Side-chain replacements in a minibinder against MftB

The target, the bacterial mycofactocin system protein MftB: MQSKPETRYKLAPGSQVREEDFGLLFYTMAGPRLYFLSCGGLLDRYFFNGEITLEKWMRHNRGRDAVSKALMLSLINSLNQLKEKGVIIEC

The starting 90-residue minibinder: HLKFKDGYIYLLKNATLDDALEAVEKFMEEKGFTKLEESDIEKSEASNGNLVYVLYITARDEDGRIYILATLIHFPSPTTAKVHIFVFEL

Backbone model:
Amino acid sequence: MQSKPETRYKLAPGSQVREEDFGLLFYTMAGPRLYFLSCGGLLDRYFFNGEITLEKWMRHNRGRDAVSKALMLSLINSLNQLKEKGVIIEC
Amino acid sequence: HLKFKDGYIYLLKNATLDDALEAVEKFMEEKGFTKLEESDIEKSEASNGNLVYVLYITARDEDGRIYILATLIHFPSPTTAKVHIFVFEL
């Protein structure tokens, strides 16, 4: 229930995101700690500008059909975990 | 506060995890880094099944500056390692 398609995300203060060959790498000042997503191109750094909802991003990026529903649900769970760890925030 | 300084990538053929870790140690020697602390190695699996290892090394250079070397070792195949070293200055 916490992750809705209409949710927007941005980097928390002190967090950075970089695009790497395996996916996305996040860095926080609260450690420092690295977090990564193996997201297969479903998300890039621009998703975390807080300017687009998850719903709109997924609709626009129809690559979801090439990616299993289980991977999509895993992605949503990973966003929740990043939020819980203070890496990203809902906006 | 942490400041990103530089990033390094090494491709190792016919390499084990131990070979990749040795490459990190050689990197530190070449840069004049002295290891102060090393984290446990966090093992995980990317969505494509490839193994990923992450560790963090606190290091000091010859001028006494303190760095965190955030190290990610990715195996795109069982015998090829990509070693990523991200250098942050405290």
């Amino acid at each position: 229930m916490q992750s809705k398609p209409e949710t927007r995300y941005k980097l928390a203060p002190g967090s950075q995101v970089r695009e790497e060959d395996f996916g996305l790498l996040f860095y926080t000042m609260a450690g420092p700690r690295l977090y990564f997503l193996s997201c297969g191109g479903l998300l890039d750094r621009y998703f975390f500008n807080g300017e687009i909802t998850l719903e709109k991003w997924m609709r626009h990026n129809r690559g979801r059909d090439a990616v299993s529903k289980a991977l999509m649900l895993s992605l949503i769970n990973s966003l929740n975990q990043l939020k819980e760890k203070g890496v990203i925030i809902e906006c | 506060h942490l400041k990103f300084k530089d990033g390094y990538i090494y491709l190792l053929k016919n390499a084990t995890l131990d070979d990749a870790l040795e490459a990190v140690e050689k990197f530190m020697e070449e840069k004049g880094f002295t290891k102060l602390e090393e984290s446990d190695i966090e093992k995980s699996e990317a969505s494509n099944g490839n193994l990923v290892y992450v560790l963090y090394i606190t290091a000091r250079d010859e001028d006494g500056r303190i760095y965190i070397l955030a190290t990610l070792i990715h195996f795109p195949s069982p015998t090829t390692a990509k070693v990523h070293i991200f250098v942050f200055e405290l």

The site spans target strand residues R18, L25, Y27, T28, R33, L34, F36 and S38, and target loop residues E20, D21, F22, M29, A30 and P32. All structures and outcomes here are computed, not measured. Each mutant is made from, and compared with, the best design so far, called the baseline.

1. Should V52I, in binder strand 4, count as a gain of binding? The start has no reliable pose to show what V52 touches. The prediction is yes, a gain, and V52I enters the baseline. I52 rests against target F22 and F36, where its extra methyl group probably fills space beside the aromatic rings.

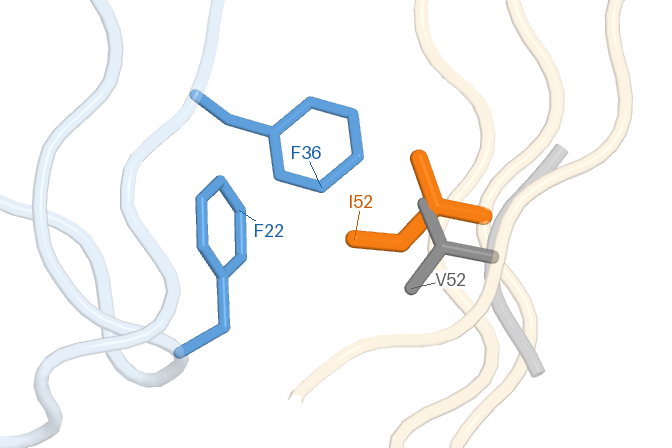
V52I beside target F22 and F36, with the old side chain gray, the new one orange and target residues blue. Here and below, any dashes link polar atoms that lie close in one sampled model; only those that persist from model to model count as bonds in the text.

2. What does A70Q/F86I do to affinity? In binder strands 5 and 6, A70 touches target L34, and F86 meets target R18, L25 and L34. Predicted affinity falls sharply. No dependable pose emerges; glutamine may crowd a greasy spot, or losing the ring may leave a gap.

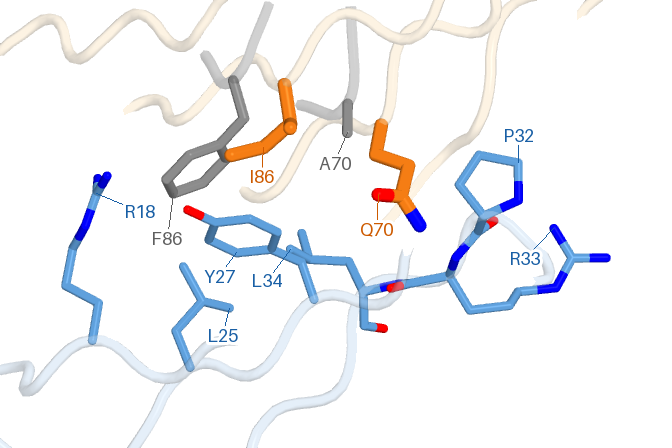
A70Q/F86I with target R18, L25, Y27, P32, R33 and L34.

3. Does Y56L/I68T help or harm binding? Y56, in strand 4, lies against target R33 and hydrogen-bonds to the target L34 backbone; I68, in strand 5, touches target P32. The pair harms predicted binding. Its placement is uncertain, but leucine lacks tyrosine's hydroxyl and threonine offers less nonpolar surface, so either could contribute.

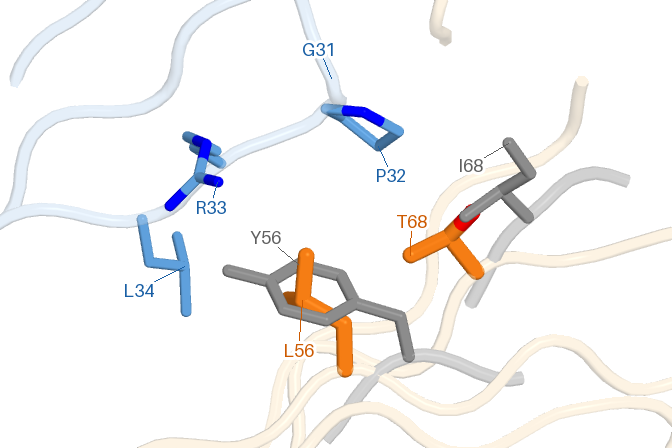
Y56L/I68T with target G31, P32, R33 and L34.

4. What does V54L/P76K do to binding? V54, in strand 4, grazes target L34, while loop residue P76 has no steady partner. Modelled binding holds steady, and the baseline stays. L54 packs against target L34 and K76 forms a salt bridge with target D21, though burying charges and ordering a lysine may cost what these contacts earn.

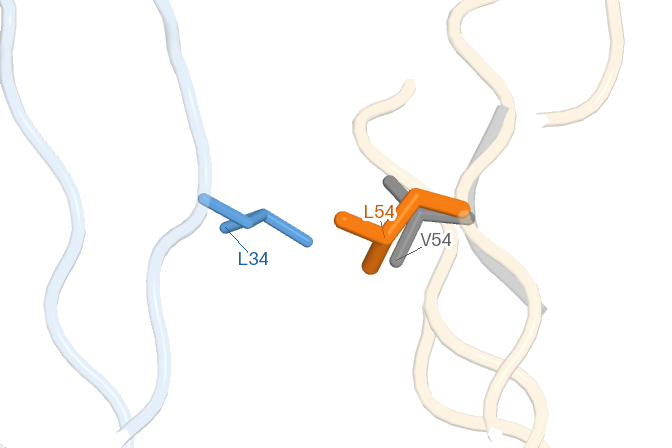
V54L beside target L34.

5. Is S47K a stronger binder than the baseline? This loop serine hydrogen-bonds to the backbone of target S38. No, the mutant is predicted to be equivalent and is set aside. K47 touches target S38 and has a backbone hydrogen bond with it, perhaps an even trade. Binder L72 also reaches target L25, and binder K82 pairs with target E20, without evident benefit.

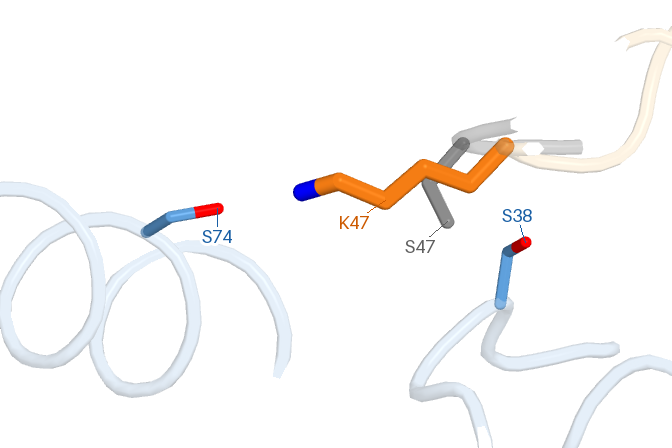
S47K with target S38 and S74.

6. Should E42W/Y56T be considered a gain-of-binding mutant? E42, in strand 3, makes no lasting target contact, whereas Y56 engages target R33 and L34. No, it is predicted to lose binding. The pose is unresolved. Threonine is probably too short to reproduce tyrosine's hydrogen bond, although the tryptophan may also matter.

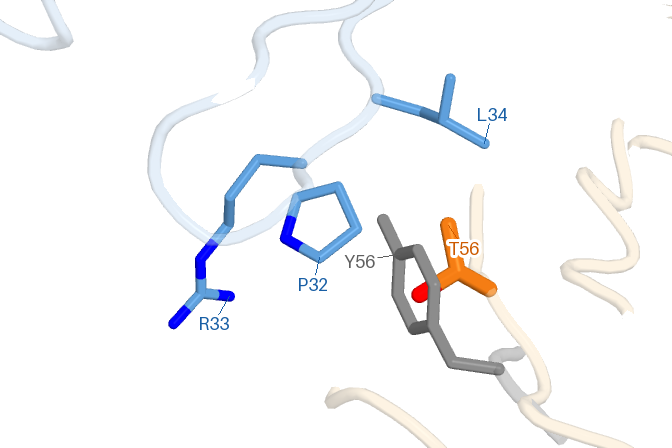
Y56T with target P32, R33 and L34.

7. What does L72K do to affinity? L72, in strand 5, leans on target F22. The replacement greatly lowers predicted affinity. No trustworthy pose remains, plausibly because a charged amine is costly to bury among the target's hydrophobic side chains.

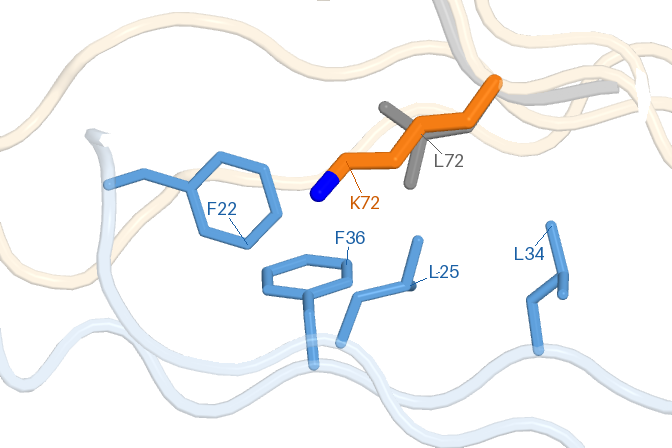
L72K laid onto the baseline's pose, with target F22, L25, L34 and F36.

8. Put plainly, does L2A help or harm? This loop leucine contacts target M29 and P32. It helps predicted binding greatly, and L2A joins V52I in the baseline. A2 still touches target P32 and forms a backbone-to-backbone hydrogen bond with target M29, suggesting that a small side chain lets the main chains approach. Binder H1 now meets target A30, binder S47 adds a hydrogen bond to target S38, and binder L72 reaches target L25.

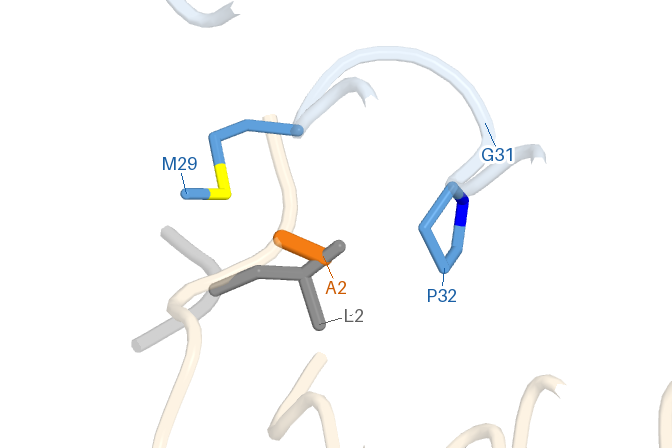
L2A with target M29, G31 and P32.

9. What does I9L do to binding? I9, in strand 1, has no regular contact with the target. Nothing notable is predicted, so I9 stays. Leucine finds no partner either, which likely explains why this conservative swap matters little.

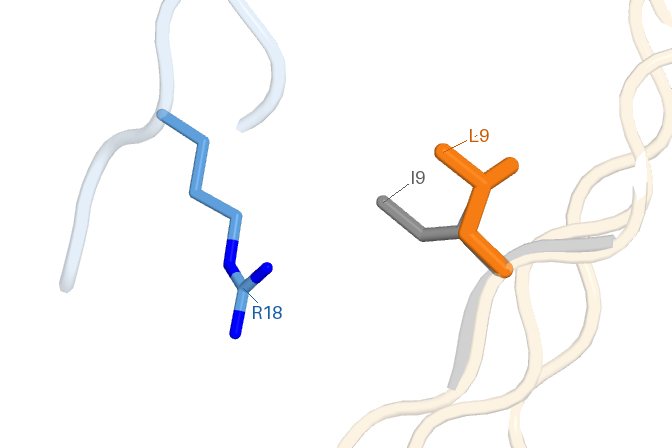
I9L with target R18.

10. Is A2F/Y56E a stronger binder than the baseline? A2 engages target M29 and P32, and Y56 engages target R33 and L34. No, it is predicted to be much weaker. F2 only brushes target M29 and A30, and E56 only skims target P32 and R33. Binder H1 leaves target M29 and A30, and binder S47 loses its backbone bond with target S38, although binder L72 gains target F36. Both replaced positions give up hydrogen bonds to the target backbone, a likely cause.

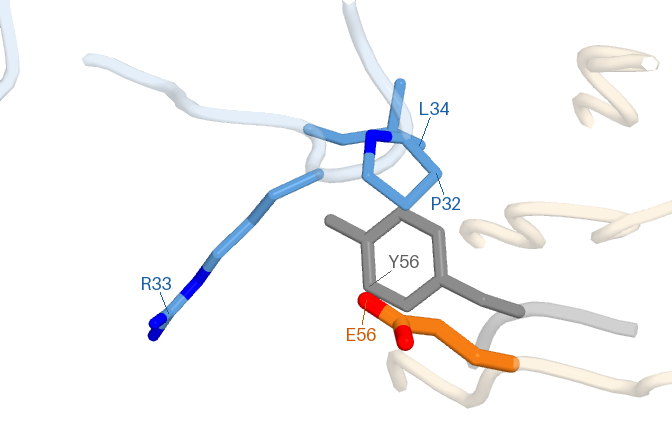
Y56E with target P32, R33 and L34.

11. Should Y56V count as a gain of binding? Here only the tyrosine contacting target R33 and L34 changes. No, the predicted loss is large. The binder has no convincing placement, and this lone replacement suggests that tyrosine's reach, ring or hydroxyl is needed, consistent with the leucine, threonine and glutamate mutants.

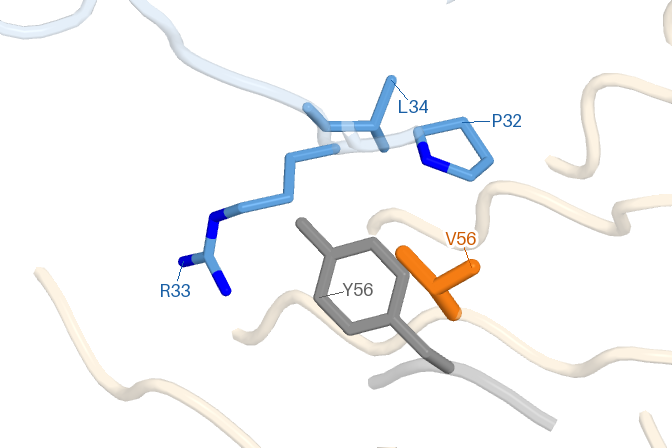
Y56V with target P32, R33 and L34.

12. What does A70P/H84Y do to affinity? A70 touches target L34, and H84, in strand 6, touches target E20. Computed affinity hardly moves, and the baseline stands. P70 contacts target P32 and L34, while Y84 adds a hydrogen bond to target E20. These gains may be offset as binder V54 parts from target L34 and binder L72 from target L25.

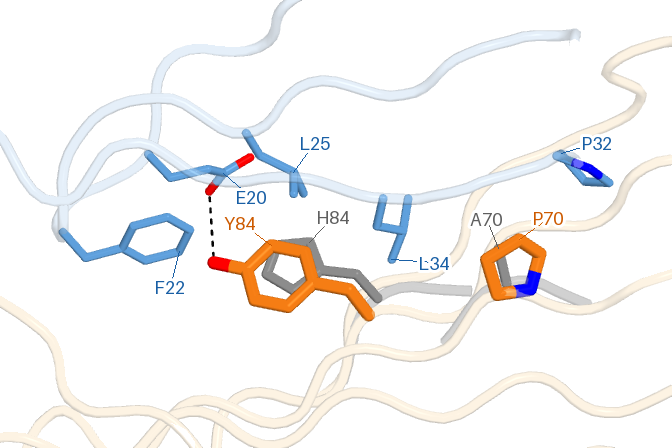
A70P/H84Y with target E20, F22, L25, P32 and L34.

13. Does K82I help or harm? K82, in strand 6, forms salt bridges with target E20 and D21. It severely harms predicted binding. I82 settles against target F22 but cannot complement the acidic loop, the likely problem. Binder S44 also loses target F36, and binder S47 loses target S38. New contacts from binder N48, L72 and H74, to target S38, L34 and F36 respectively, do not compensate.

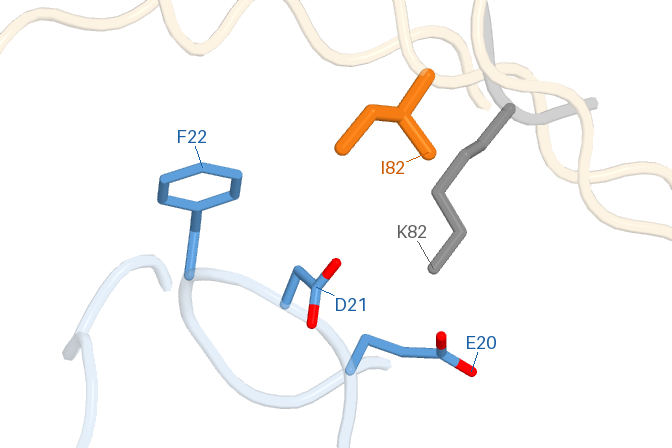
K82I with target E20, D21 and F22.

14. What does L72H/L90Y do to binding? L72 sits against target L25, and the terminal L90 grazes target P32. Modelled binding becomes far weaker. H72 touches target F22 and L25, Y90 has no stable partner, and binder S47 loses a hydrogen bond to target S38. Like lysine, histidine may be too polar for this patch, though its effect is not isolated.

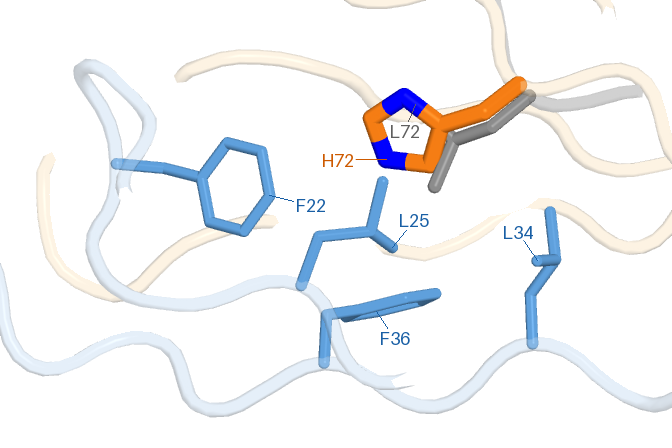
L72H with target F22, L25, L34 and F36.

15. Is A2F alone a stronger binder than the baseline? A2 bonds to the target M29 backbone and touches target P32. No, it is predicted to be weaker. F2 keeps the proline contact but loses the bond. Contacts from binder H1, S47 and V54, to target M29, S38 and L34 respectively, also drop away. As with leucine, bulk here seems to hold the backbones apart.

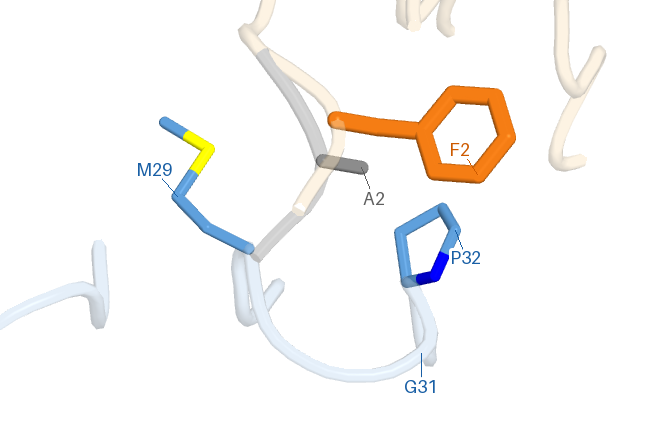
A2F with target M29, G31 and P32.

16. Should G7L/H84Y be considered a gain-of-binding mutant? G7, in strand 1, has no steady target contact, and H84 rests on target E20. Yes, the predicted gain is large, and both replacements are kept. L7 packs against target R18, while Y84 hydrogen-bonds to target E20 and touches both it and target L25. Binder K82 loses its bridge to target D21. Broader packing may explain the gain, but neither replacement is tested alone, and H84Y is neutral when paired with A70P.

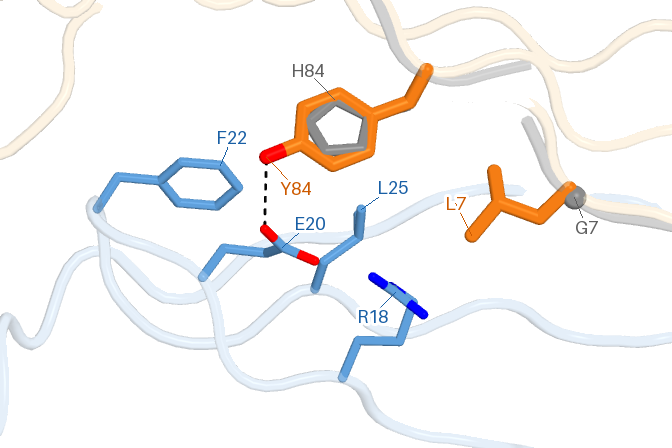
G7L/H84Y with target R18, E20, F22 and L25.

The best design overall is L2A/G7L/V52I/H84Y, with a confidently modelled interface and far better predicted binding than the start: HAKFKDLYIYLLKNATLDDALEAVEKFMEEKGFTKLEESDIEKSEASNGNLIYVLYITARDEDGRIYILATLIHFPSPTTAKVYIFVFEL

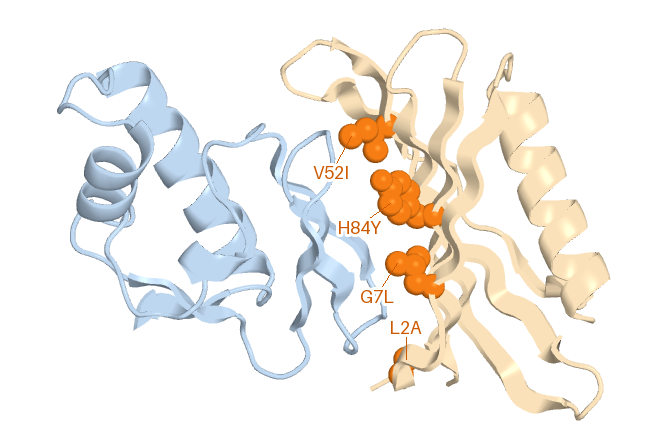
The final complex, with the target pale blue, the binder pale orange and side chains that differ from the start as orange spheres.

What does MftB want from a binder? The predictions favor a hydrophobic sheet face. Binder I52, L72 and H74 gather around target F22, binder I68 and A70 meet target P32 and L34, and binder F4, F86 and F88 surround target Y27. Binder L7 and Y84 are favored as a pair, covering target R18, E20 and L25.

Around that face, they favor a small residue at binder position 2 to permit backbone pairing with target M29, tyrosine at 56 to reach the target L34 backbone, and lysine at 82 near the acidic loop. Binder position 47 accepts serine or lysine beside target S38. They disfavor bulk at 2, shorter side chains at 56, charge at 72 and loss of charge at 82, as well as enlarging A70 while removing the ring of F86.